# Building a helix and strand against the IF-2 sheet

## The target and its site

The target is a portion of translation initiation factor IF-2 from Chloroflexota, a protein that helps bring the initiator tRNA to the bacterial ribosome.

Target sequence: MIDDVKQAARQLTEPEQEEVTLGRATVLQIFPHGRRERIAGVRVTSGLMRRNARMIVSRRGEELFEGAVSSMRHFDDNVREIATNYEGGIVLDGFHDYEEGDIITCYELRAVAAH

The site is mostly β-sheet. Its strands offer a nonpolar patch (L28, F31, P32, I39, V42, V91) broken up by polar and charged residues (Q29, H33, S71, R73, E87). Loops add G34, F75, D76 and E100 at the edges.

The binder is a 75-residue minibinder that lays helix 1 across this sheet, with strand 2 alongside.

Starting binder: QREREREREREREALRRFLRFLRIYIGFIREYIENRRRRRRERGEEGEVEVYVYFHYDGGKIYVYFVERDRDRNQ

In silico complex, binder last:
């Protein structure tokens, strides 16, 4: 049967995707980074924050930004992810106006199976 | 009296949390300096990249300031 070919064709023409939330973190401290950039010092409150995923910054329930991660550190290292109850530093690409209490939601896009 | 002890414990926890973030921040600072030095070498420039970080405590908050300078070693 040719199910793999049908799935590939679907992805080439109009792939359907869904957002999958991976985790959430709260901004607790803000550090300057270079001239105009800022680092969000966060604690992961649920799930995990993954460097190759996308991030949404929210404040009082309102989305302020959606975009990619520029850098992420835990302890002394650049890391690929930070798990619940750990702290880390996150630099986003194109957003630096953090306030304490901001929520950063980590999500990724996944292809929806045909069936 | 119990309120004072509880307040002191909250302050110690806040300080410990800040110090953990500061450790992370130092990592960002080191990476920033290395990246600046690399870009200067690619442009054929010499000299040091110096970064100074200041902390100022006021009104129960810790403010963090970042200052960078390009310096010749003869200054």
């Amino acid at each position: 049967m040719i199910d793999d070919v049908k799935q590939a064709a679907r992805q080439l023409t109009e792939p359907e995707q869904e957002e999958v939330t991976l985790g959430r973190a709260t901004v607790l401290q803000i550090f300057p980074h270079g001239r105009r950039e800022r680092i969000a010092g966060v604690r992961v409150t649920s799930g995990l924050m993954r460097r190759n995923a996308r991030m949404i910054v929210s404040r009082r329930g309102e989305e302020l930004f959606e975009g990619a991660v520029s850098s992420m550190r835990h302890f002394d290292d650049n890391v690929r992810e930070i798990a619940t109850n750990y702290e880390g530093g996150i630099v986003l690409d194109g957003f630096h106006d953090y306030e304490e209490g901001d929520i950063i939601t980590c999500y990724e896009l996944r292809a929806v199976a045909a069936h | 009296q119990r309120e004072r002890e509880r307040e002191r414990e909250r302050e110690r926890e806040a300080l410990r949390r800040f110090l953990r973030f500061l450790r992370i921040y130092i990592g960002f600072i080191r990476e920033y300096i290395e990246n600046r030095r690399r870009r200067r070498r690619e442009r054929g420039e010499e000299g040091e990249v110096e970064v100074y970080v200041y902390f100022h405590y006021d009104g129960g908050k810790i403010y963090v300031y970042f200052v960078e300078r390009d310096r010749d070693r003869n200054q």

In the starting model, binder residues F18, F21, I24, Y25 and F28 cover the nonpolar patch. R20, R23 and E31 form salt bridges with target residues E87, D76 and R73, and strand 2 adds V64 and F66 near P32. All structures and binding outcomes here are computed estimates; nothing has been measured.

## Helix 1 across the sheet

Step 1. On the matter of R to T at position 17 with R to P at position 23, predicted binding improves, and both substitutions enter the parent sequence. R17 packs against target L28, and T17 still does. R23 rests on F75 and pairs with D76, whereas P23 makes only marginal contact with either. F18 also loses its contact with Q29. The contacts do not explain the gain, since more are lost than won.

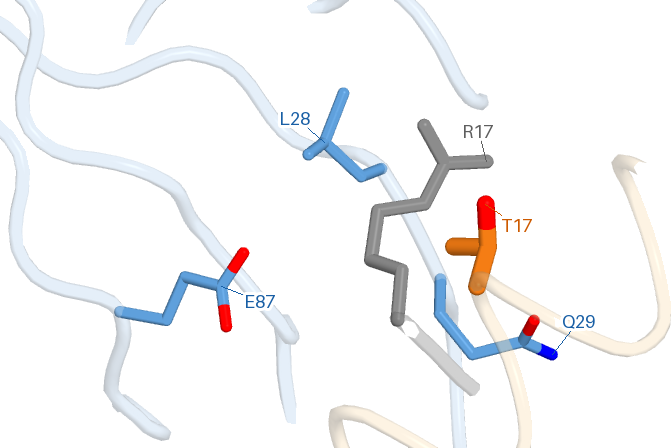
R17T, with the old side chain in gray, the new one in orange and target residues L28, Q29 and E87 in blue. Here and below, any dashes link polar atoms that lie close in one sampled model; the text goes by what most predictions agree on, which may be fewer bonds.

Step 2. The substitutions are I to A at position 24, F to T at position 28 and F to L at position 66, and their modelled effect on binding is strongly unfavorable; the parent sequence stands. I24 covers R73, F75, E87 and G88, but A24 keeps only F75. F28 spans H33, I39, R73, G89 and V91; T28 retains H33 and I39 and gains a hydrogen bond to R73. L66 keeps P32 but loses G34. The likely reason is lost nonpolar surface, as all three side chains shrink.

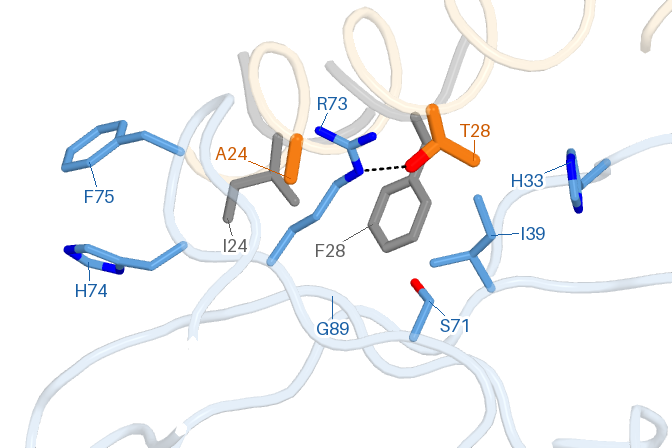
I24A and F28T, beside target residues H33, I39, R73, F75 and G89.

Step 3. If R to Y at position 30, E to F at position 31 and Y to M at position 32 are made, binding is likely to be much poorer, so none is kept. R30 and E31 form salt bridges with target D76 and R73. Y30 finds no lasting partner, and F31 of the binder only grazes R73. M32 keeps H33 but gives up G34. Losing two charges that face opposite charges probably hurts.

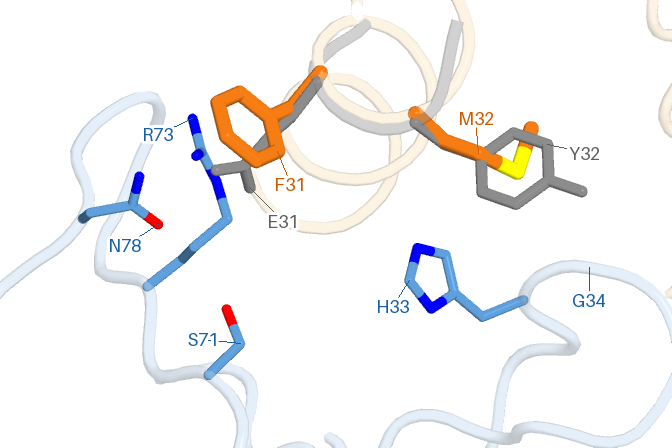
E31F and Y32M, beside target residues H33, G34, S71 and R73.

Step 4. The variant with F to L at position 21 and Y to V at position 25 is expected to lose a great deal of affinity for the target, and the parent sequence is unchanged. F21 reaches L28, Q29, F31, G41, V42 and E87; L21 drops L28 and V42. Y25 covers F31, P32 and I39 and hydrogen-bonds to the backbone of P32, while V25 touches only F31. A new salt bridge from binder K61 to E100 does not make up for this. Two aromatic rings are gone, which plausibly costs nonpolar contact.

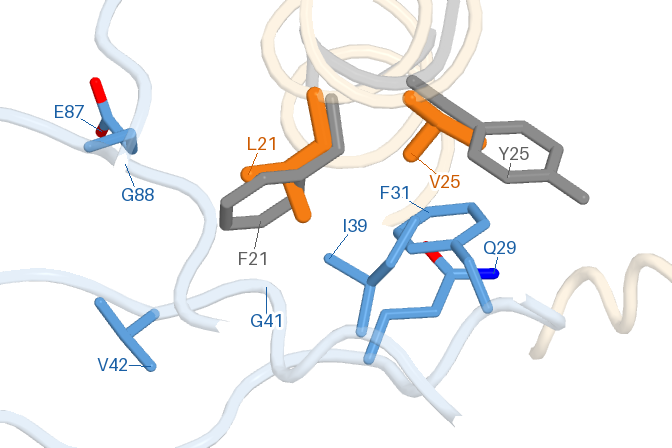
F21L and Y25V, beside target residues Q29, F31, I39, G41, V42 and E87.

## The nonpolar patch around F31 and I39

Step 5. The outcome of F to M at position 18, I to M at position 24 and F to Y at position 28 for engagement of the target is a predicted improvement, and all three are carried forward. M18 holds F31 and adds Q29. M24 trades R73, F75, E87 and G88 for F31, I39 and G89. Y28 gives up G89 but gains S71, including a hydrogen bond to it. Elsewhere, P23 now packs on F75 and the backbone of G27 hydrogen-bonds to R73. Tyrosine may suit position 28 because it keeps the ring and adds a polar group, though the three changes cannot be separated.

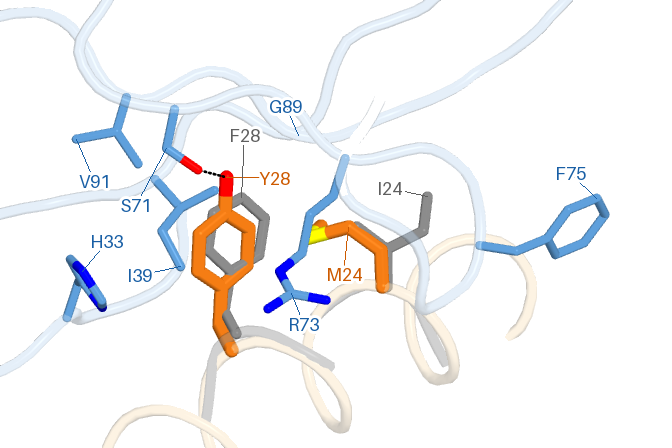
I24M and F28Y, beside target residues I39, S71, R73, F75, G89 and V91.

Step 6. On the matter of F to L at position 21 and Y to V at position 25, now tried in the new parent sequence, predicted binding suffers badly, and neither is kept. L21 loses L28, Q29 and V42, and V25 again holds only F31. M18 also lets go of F31. M24 gains G88 and a backbone-to-backbone hydrogen bond with F75, and K61 gains Q29, yet the modelled loss remains. As before, the smaller aliphatic side chains probably cover too little of the patch.

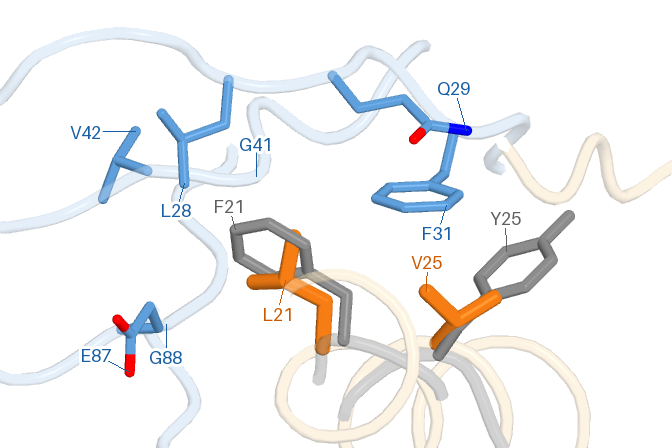
F21L and Y25V in the updated parent, beside target residues L28, Q29, F31, G41, V42 and E87.

Step 7. The substitutions T to Y at position 17, Y to E at position 25 and R to L at position 30 have a modelled effect on binding that is strongly unfavorable, so the parent sequence stands. T17 and R30 make only slight contact with L28 and D76 here, whereas Y25 is well engaged with F31, P32 and I39. The variant's placement is too uncertain to read new contacts. A negative charge at position 25, facing a largely nonpolar surface, is a plausible culprit.

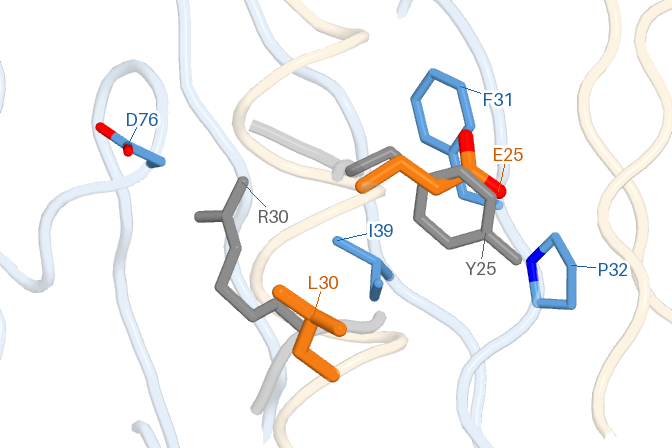
Y25E and R30L, beside target residues F31, P32, I39 and D76.

## The helix start and the strand 2 edge

Step 8. If T to R at position 17, M to L at position 18 and E to D at position 31 are made, binding is likely to be comparable, and the parent sequence is retained. R17 packs on L28, hydrogen-bonds to its backbone and pairs with E100. L18 keeps Q29 and F31, and D31 keeps the salt bridge with R73. Binder R30, however, now sits near R73, and that like-charge proximity may offset the new contacts.

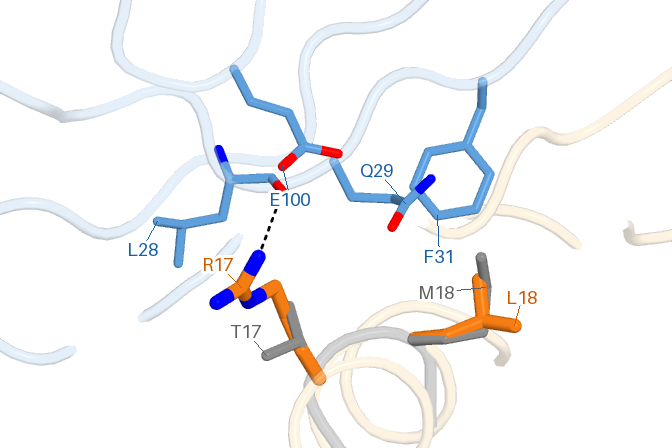
T17R and M18L, beside target residues L28, Q29, F31 and E100.

Step 9. The variant with F to L at position 21, P to Q at position 23 and F to L at position 66 is expected to lose much of its affinity for the target, and nothing is carried forward. L21 drops Q29, V42 and G88; Q23 still packs on F75; L66 loses its hold on P32 and G34. M18 also loses F31, while T17, R20 and M24 gain E87, F75 and G88 respectively. Reduced nonpolar contact at 21 and 66 is the likeliest reason.

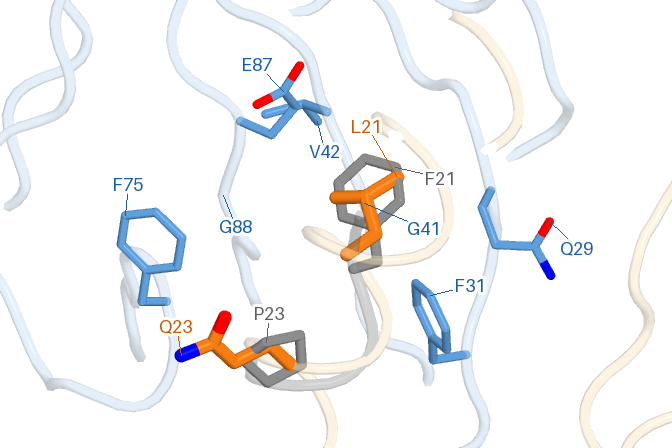
F21L and P23Q, beside target residues Q29, F31, V42, F75, E87 and G88.

Step 10. The outcome of M to I at position 24, Y to F at position 25 and F to M at position 66 for engagement of the target is no predicted change, so the parent sequence stays. I24 swaps F31 and I39 for F75 and G88, keeping G89. F25 holds F31 and P32 but loses I39 and the hydrogen bond to P32's backbone. M66 keeps P32 and G34. T17 packs on L28 more firmly, while P23 loses F75 and G27 its bond to R73. The substitutes are all still sizeable and nonpolar, which may be why binding holds.

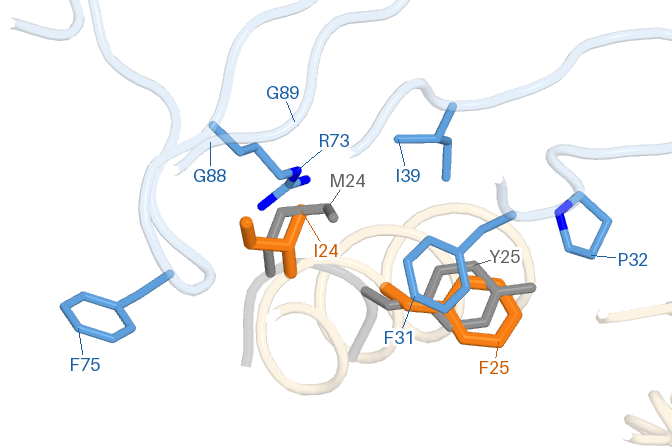
M24I and Y25F, beside target residues F31, P32, I39, F75, G88 and G89.

Step 11. On the matter of F to H at position 21, Y to W at position 25 and I to Q at position 62, predicted binding suffers severely, and none is adopted. F21 and Y25 have their usual broad contacts, and I62 hydrogen-bonds to Q29 through its backbone. The model does not place the variant reliably. Histidine is more polar than phenylalanine, so it probably suits the nonpolar contacts at 21 less well.

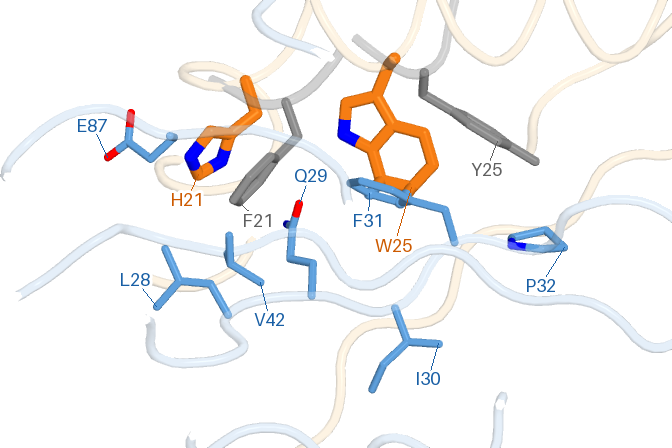
F21H and Y25W, beside target residues L28, Q29, F31, P32, V42 and E87.

Step 12. The substitutions F to P at position 21, Y to W at position 25 and K to S at position 61 have a modelled effect on binding that is strongly unfavorable, and the parent sequence stands. K61 packs on E100, and serine would remove its positive charge. No trustworthy contacts emerge for the variant. Proline within a helix tends to disrupt it, which likely matters here.

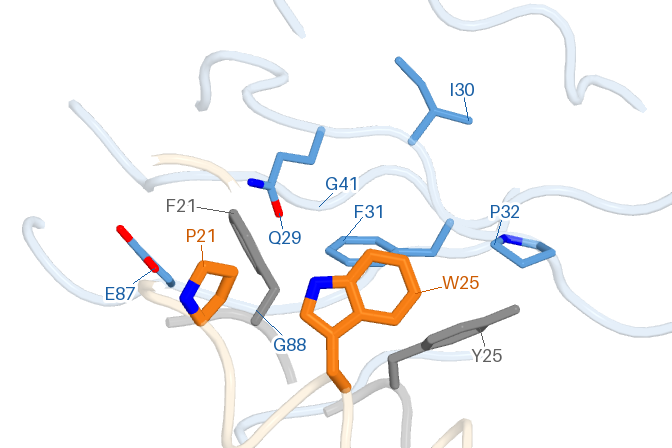
F21P and Y25W, beside target residues Q29, F31, P32, G41, E87 and G88.

Step 13. If T to R at position 17 and K to R at position 61 are made, binding is likely to be comparable, and the parent sequence is kept. R17 packs on L28, and R61 stays on E100 while adding a salt bridge. Lysine already carries the same charge beside E100, which may be why so little changes.

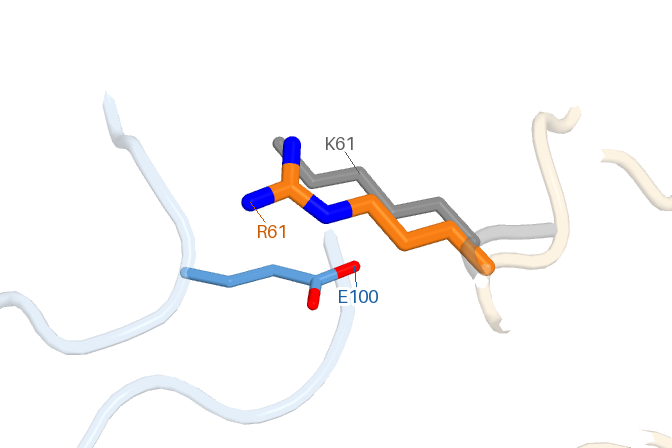
K61R, beside target residue E100.

## Around R73 and S71

Step 14. The variant with Y to F at position 25, G to S at position 27 and F to M at position 66 is expected to gain affinity for the target, and all three substitutions join the parent sequence. F25 keeps F31 and P32 without the tyrosine's hydrogen bond or its I39 contact, and M66 again matches F66. S27 retains the backbone hydrogen bond to R73, adds one from its side chain and packs on D76. Step 10 paired the same changes at 25 and 66 with M24I and came out level, so the small polar serine may be what helps, though keeping M24 could also contribute.

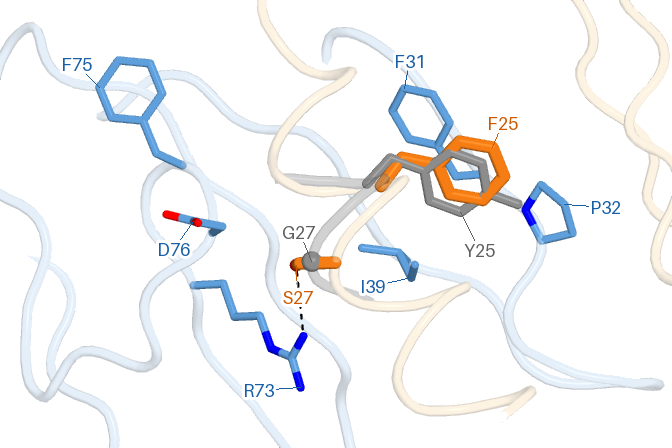
Y25F and G27S, beside target residues F31, P32, I39, R73 and D76.

Step 15. The outcome of M to I at position 24, Y to P at position 28 and Y to W at position 65 for engagement of the target is a large predicted loss, and the parent sequence remains. M24 now touches F31, I39, F75 and G89; Y28 covers H33, I39, S71, R73 and V91; Y65 only brushes P32. The variant's own contacts cannot be read with confidence. Since M24I was tolerated in step 10, proline's poor fit within a helix is the more likely problem.

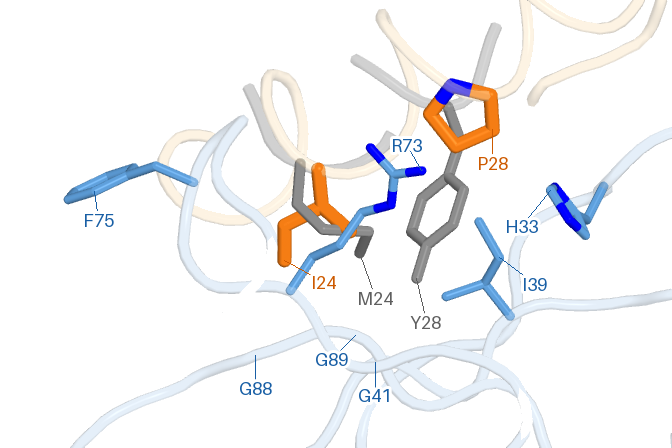
M24I and Y28P, beside target residues H33, I39, R73, F75 and G89.

Step 16. On the matter of P to R at position 23, Y to E at position 28 and I to Q at position 62, predicted binding suffers severely, and none is kept. P23 packs on F75, Y28 has its broad contacts and its hydrogen bond to S71, and I62 offers its backbone to Q29. The variant again lacks a dependable placement. Glutamate has no aromatic ring to cover I39 and V91, a plausible cost even with R73 nearby.

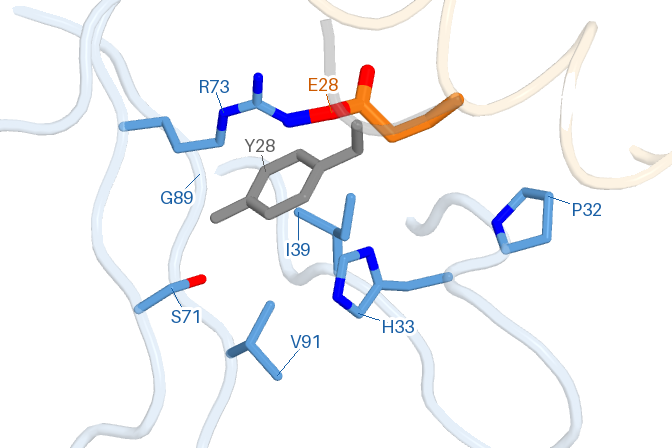
Y28E, beside target residues H33, I39, S71, R73, G89 and V91.

The best design is therefore the parent sequence established in step 14, predicted to bind far better than the starting binder. It carries T17, M18, P23, M24, F25, S27, Y28 and M66.

Final binder: QREREREREREREALRTMLRFLPMFISYIREYIENRRRRRRERGEEGEVEVYVYFHYDGGKIYVYMVERDRDRNQ

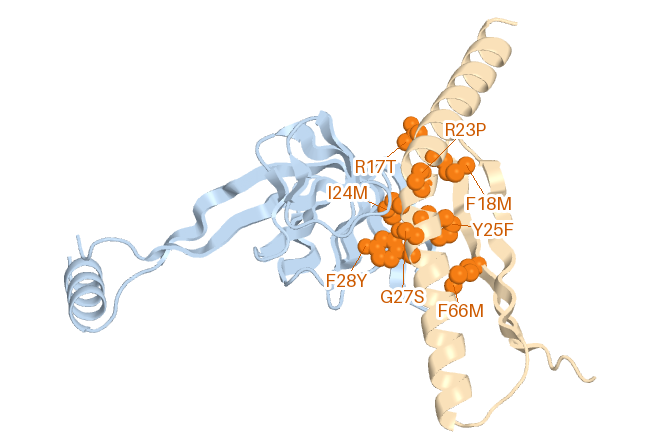
The whole final complex, with the target in pale blue, the binder in pale orange and the side chains that differ from the start as orange spheres.

## What this target wants from a binder

The predictions favor a helix that presents large nonpolar side chains to the sheet. Position 21 appears to need phenylalanine: leucine, histidine and proline all fall in steps with large losses, though never alone. Position 25 accepts tyrosine or phenylalanine over F31 and P32; valine, glutamate and tryptophan appear only in losing combinations. Position 28 favors an aromatic residue, with tyrosine also reaching S71. At 24, methionine or isoleucine serves, while alanine looks too small.

Charge matters at the rim. R20 pairs with E87, an acidic residue at 31 pairs with R73, and lysine or arginine at 61 suits E100. Serine at 27 is a promising partner for R73. On strand 2, phenylalanine or methionine at 66 covers P32 and G34, whereas leucine appears only in losing steps.

The predictions advise against proline at 21 or 28, acidic residues at 25 or 28, and trimming the nonpolar face. Most substitutions were tested in groups, so these preferences are better supported as patterns than as verdicts on single residues.